Designing a nanobody against a helix-turn-helix domain

The target is a helix-turn-helix DNA-binding domain protein.

Target sequence: MKVLITRGVHRVLTAIHDAPAPPTGLEICRTTGKGSGTVYPILDRLGRAGWIGTRPHPTRDGAWVYHLTYLGQLRAGLEPAARRE

Starting nanobody: QVQLQESGGGLVQAGGSLKLSCTASGLTFSKYAMGWFRQIARKKREFVASIMPGGWGTNYLDSVKGRFIISRDDAKNTLYLQMNSLKPEDTAVYYCAANDGDGGDLTSESIKYWGQGTQVTVSS

The site spans a helical stretch including Y40, D44, G47 and R48, strands carrying T54, W64 and Y66, and a loop from R60 to A63. Residues are numbered sequentially along each chain, without an antibody numbering scheme. All structures and changes in binding described here come from computation, not measurement. Each variant is built on, and compared with, the current lead, initially the starting nanobody.

1. What does D105V do in the binder's CDR3?

Prediction: Binding is greatly impaired. D105 rests against target A63 and W64 and hydrogen bonds to the W64 backbone, whereas the valine variant has no reliable modelled pose. Valine's side chain cannot hydrogen bond, which may explain the loss.

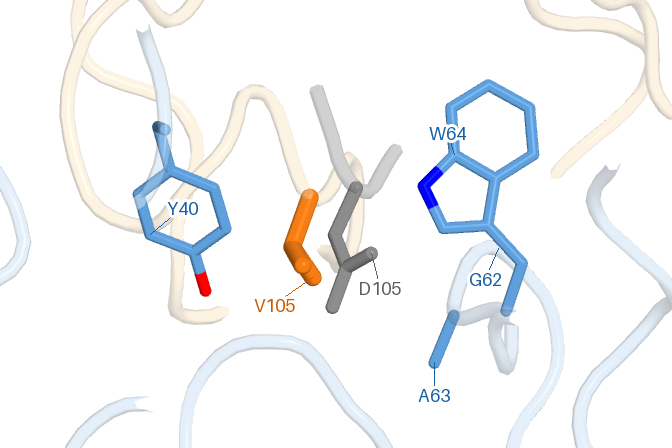
D105V near target G62, A63 and W64, with the old side chain gray, the new one orange and target residues blue. The close-ups each come from a single predicted structure, whose polar contacts are dashed; the text counts only contacts that most of the models share.

2. How does I51L + D105R, spanning CDR2 and CDR3, fare?

Prediction: The pair is expected to weaken binding sharply. Binder I51 has no consistent target contact, and the variant cannot be placed with confidence. Arginine replaces a short hydrogen-bond acceptor with a long, positive donor, though its effect cannot be separated from that of I51L.

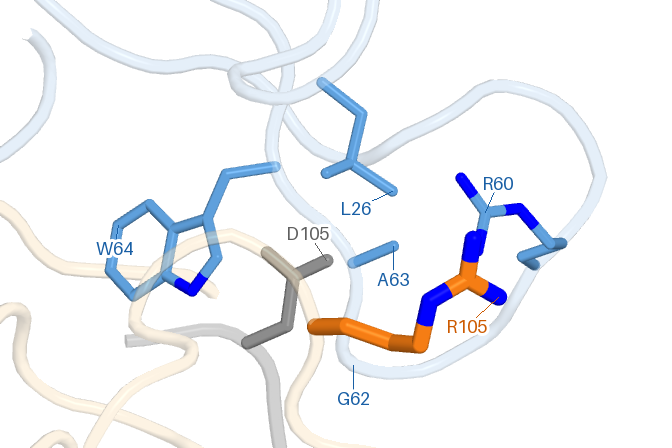
D105R, overlaid on the earlier pose, near target R60, A63 and W64.

3. What follows from D102H in CDR3?

Prediction: Binding improves, and this variant becomes the current lead. Both aspartate and histidine only graze target Y40, so the contacts do not explain the gain.

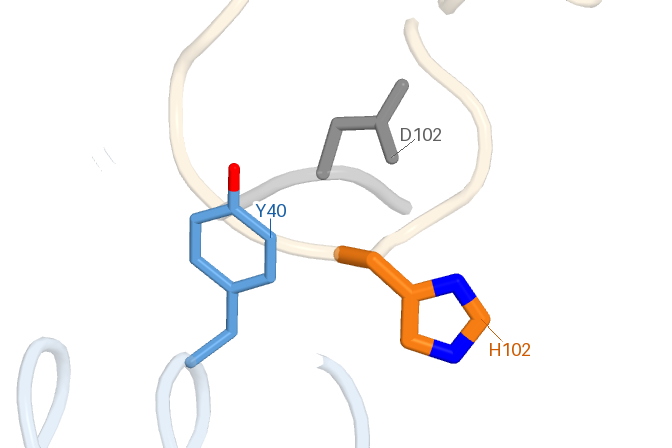
D102H beside target Y40, with the old binder overlaid on the new pose.

4. What happens with N59S + D105T?

Prediction: Binding weakens greatly, and no dependable pose emerges. In the current lead, N59 of CDR2 hydrogen bonds to target T54 and lies against P56 and W64, while D105 holds the W64 backbone. The replacements are polar but may be too short to reach those partners; either could be responsible.

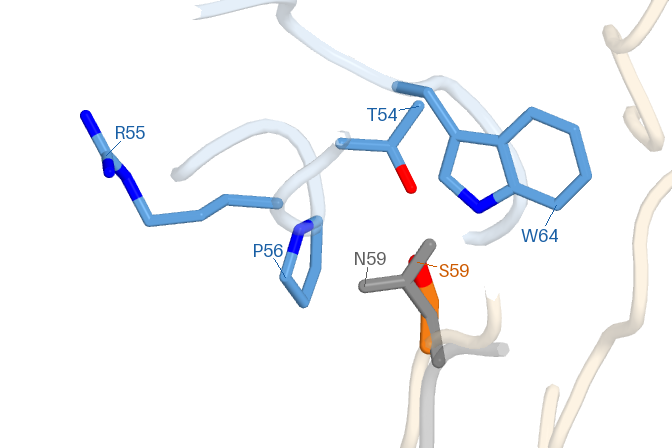
N59S near target T54, P56 and W64.

5. How does D105I affect the complex?

Prediction: It impairs binding. Isoleucine keeps neither the contact with target A63 nor the hydrogen bond to W64, and the salt bridge from binder E109 to target R60 also goes. New contacts elsewhere, including binder L106 against target W64, apparently cannot replace the aspartate's polar anchor.

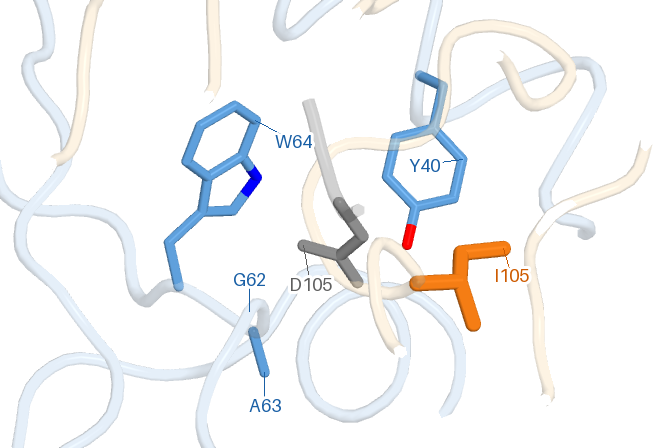
D105I near target G62, A63 and W64.

6. What is the effect of W56Y + T58L in CDR2?

Prediction: Together they weaken binding. Binder W56 hydrogen bonds to target D44 and nestles against G47, R48, I52, T54 and Y66; tyrosine retains only G47. Position 58 trades a glancing contact with target T54 for one with W64, and the binder's S30 backbone gains a hydrogen bond to target R48. Losing the broad indole ring is a plausible cause, although this pair does not isolate it.

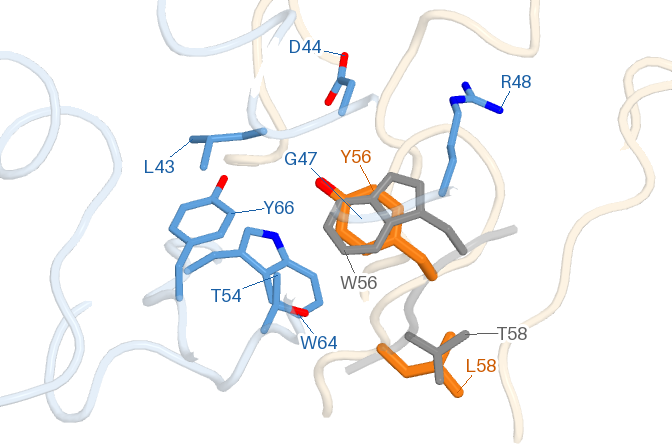
W56Y + T58L near target D44, G47, R48, T54 and W64.

7. Where does N59W + D105M lead?

Prediction: Binding is severely impaired, with no trustworthy pose. Large, mostly nonpolar side chains replace the two that hydrogen bond to target T54 and W64. Lost bonds or crowding could be to blame, at either position.

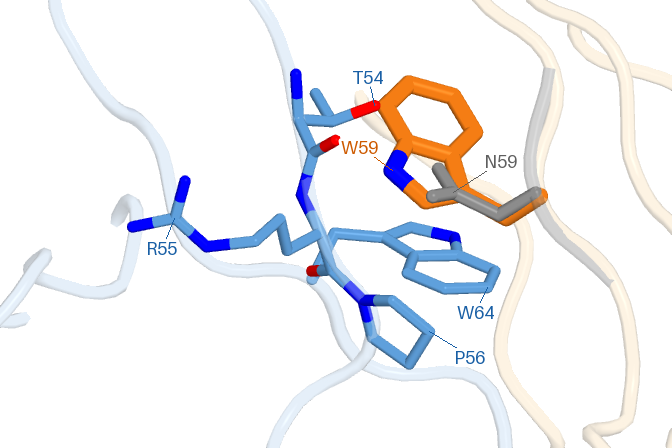
N59W, overlaid on the earlier pose, near target T54, P56 and W64.

8. Does L106M in CDR3 make a difference?

Prediction: Binding is essentially unchanged, and the current lead keeps leucine. Both residues hydrogen bond to target G62, backbone to backbone, which probably explains why a similar side chain is tolerated.

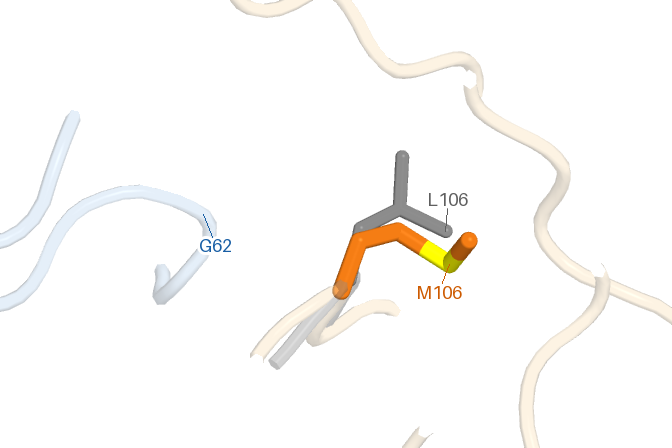
L106M beside target G62.

9. What does W56L do on its own?

Prediction: Leucine weakens binding. Like tyrosine, it touches only target G47, giving up the D44 hydrogen bond and the packing against R48, I52, T54 and Y66. Hydrophobicity alone seems insufficient where tryptophan offers both a wide ring and a hydrogen-bond donor.

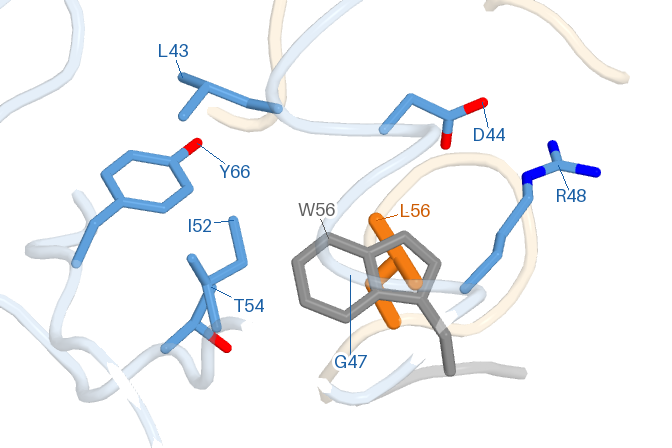
W56L among target D44, G47, R48, I52, T54 and Y66.

10. How does binding respond to G104T in CDR3?

Prediction: It weakens. Threonine preserves glycine's backbone hydrogen bond to target W64, adds another to Y66 and touches Y40. The extra contacts do not account for the decline; a branched side chain may strain the loop.

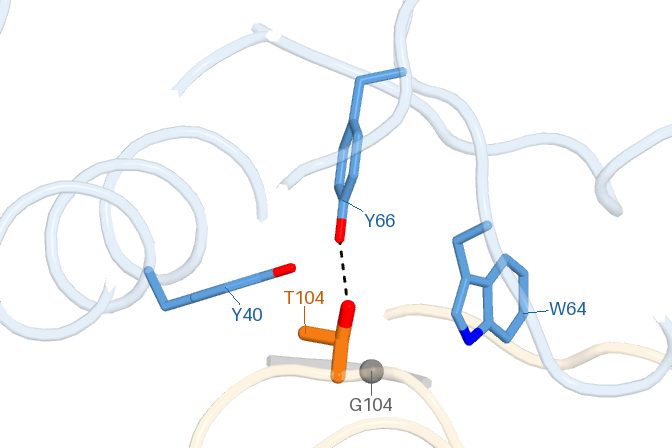
G104T near target Y40, W64 and Y66.

11. What comes of S50F in CDR2?

Prediction: The substitution impairs binding. Phenylalanine meets target W64 as serine does, but binder D105 loses its hydrogen bond to that residue's backbone, and binder T107 leaves target G62. The large ring probably pushes neighbouring contacts apart.

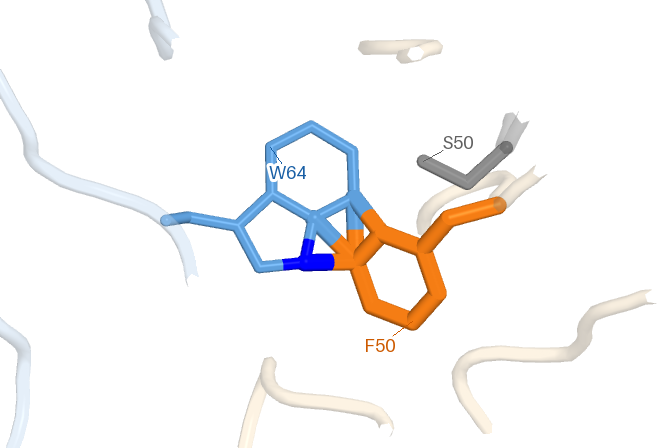
S50F beside target W64.

12. And P53L, also in CDR2?

Prediction: Weaker binding is expected. Proline and leucine both just brush target D44 and R48, leaving the result unexplained by contacts. Proline's rigidity may help shape the loop that carries binder W56.

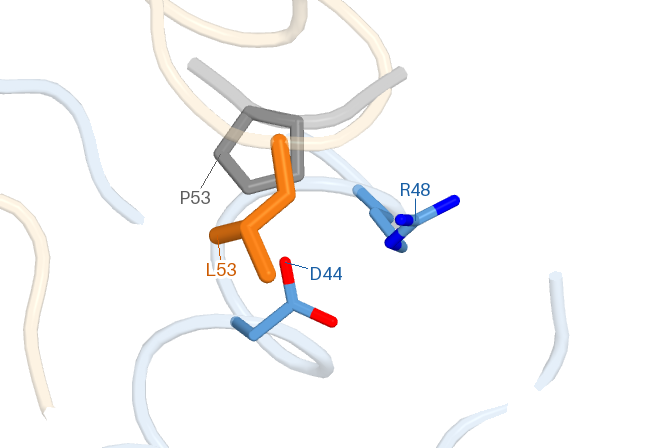
P53L near target D44 and R48.

13. What does G104A change?

Prediction: Binding stays about the same, so glycine is retained. The backbone hydrogen bond to target W64 persists, suggesting there is room for a methyl group but little to gain from it.

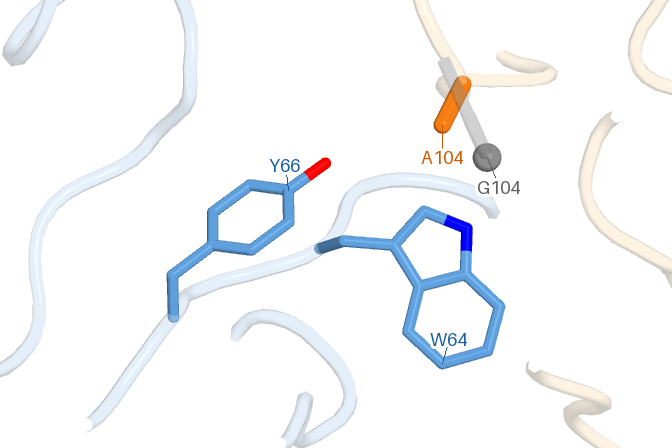
G104A near target W64 and Y66.

14. How is S50D received?

Prediction: It greatly weakens binding. Aspartate adds a hydrogen bond to target W64, but binder N59 and G104 lose their contacts with that same residue. As with phenylalanine, a larger side chain seems to disturb its neighbours, and partly burying a charge may add to the cost.

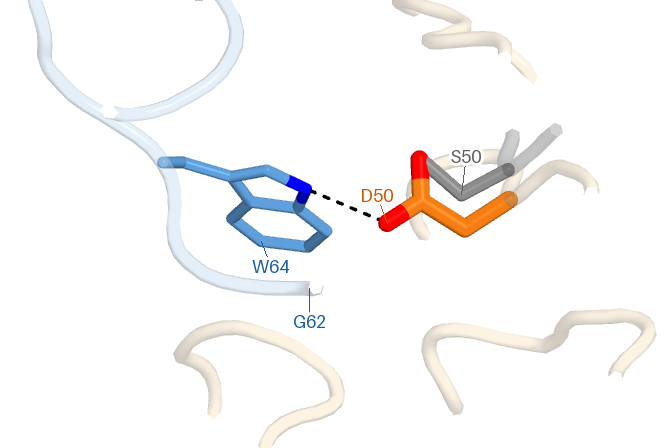
S50D near target G62 and W64.

15. What results from G104V?

Prediction: Binding is strongly impaired, even though valine keeps the backbone hydrogen bond to target W64 and also packs against it. Taken with threonine and alanine, this suggests that the loop accommodates branching poorly here. Threonine's hydrogen bond to target Y66 may soften its penalty.

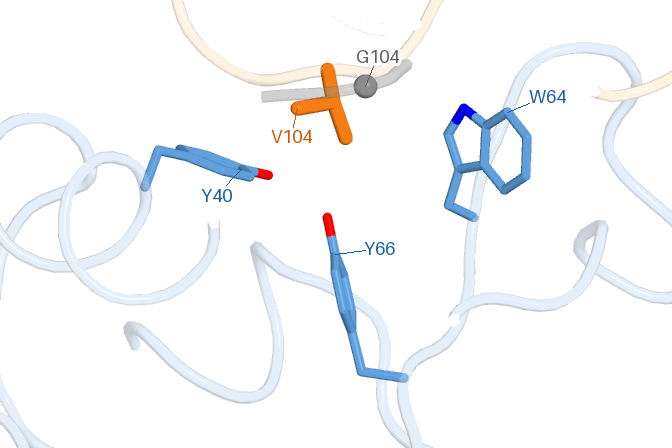
G104V near target Y40, W64 and Y66.

16. What does M52R + G57A do in CDR2?

Prediction: The pair strengthens binding and joins D102H in the current lead. Where methionine touches target T54, arginine forms a salt bridge with D44 and lies against W64. Binder A57 lightly meets target T54, and binder P53 settles against target D44. Binder G104 loses its hydrogen bond and E109 its salt bridge. Pairing a positive charge with the acidic D44 is an appealing explanation, but neither substitution is tested alone.

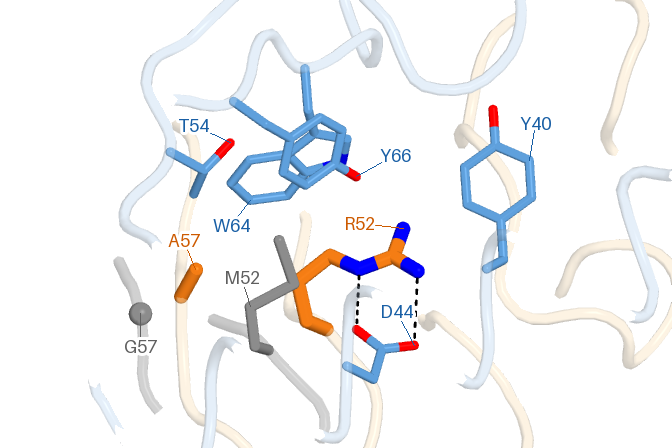
M52R + G57A near target D44, T54 and W64.

17. What is the outcome of S50G?

Prediction: Binding improves greatly, and the substitution is kept. Glycine only skims target W64, where serine packs against it, while binder L106 gains packing on target G62 and binder E109 regains its salt bridge to R60. Since both larger replacements fare worse than serine, removing the side chain probably lets the target sit more comfortably.

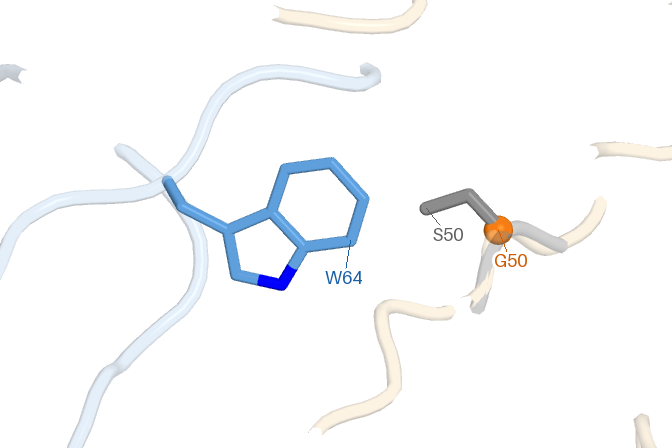
S50G beside target W64.

The best design overall carries S50G + M52R + G57A + D102H. It has a confidently modelled interface and is predicted to bind much more strongly than the starting nanobody.

Final sequence: QVQLQESGGGLVQAGGSLKLSCTASGLTFSKYAMGWFRQIARKKREFVAGIRPGGWATNYLDSVKGRFIISRDDAKNTLYLQMNSLKPEDTAVYYCAANDGHGGDLTSESIKYWGQGTQVTVSS

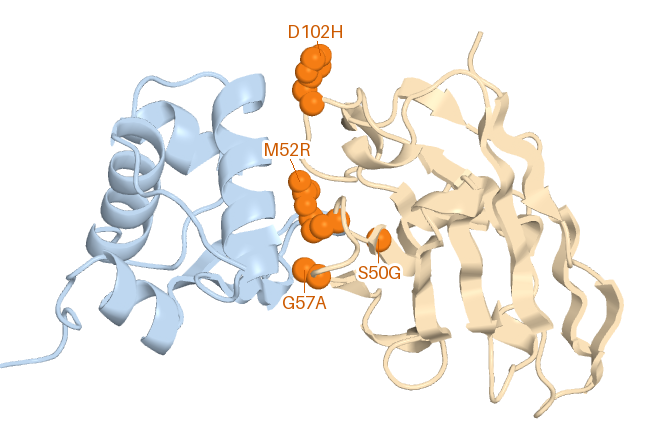
The final complex, with the target pale blue, the binder pale orange and side chains that differ from the start as orange spheres.

What does this target want from a binder?

The predictions favor tryptophan at binder position 56, spread across the target's helix and strands and hydrogen bonded to D44. They also favor R52, introduced together with A57, as a charged partner for D44, with proline kept at 53. Around target W64, they favor aspartate at binder 105 to bond with the backbone, glycine at 50, and glycine or alanine at 104. Binder N59 also lies against W64, though it is never changed alone. Along the target's loop, leucine or methionine at binder 106 supplies a backbone bond to G62, and binder E109 pairs with R60. Histidine is preferred to aspartate at binder 102, for unclear reasons.

The predictions argue against replacing binder D105, shrinking W56, enlarging position 50 or branching position 104. Near target W64, leaving room appears to matter more than adding contacts.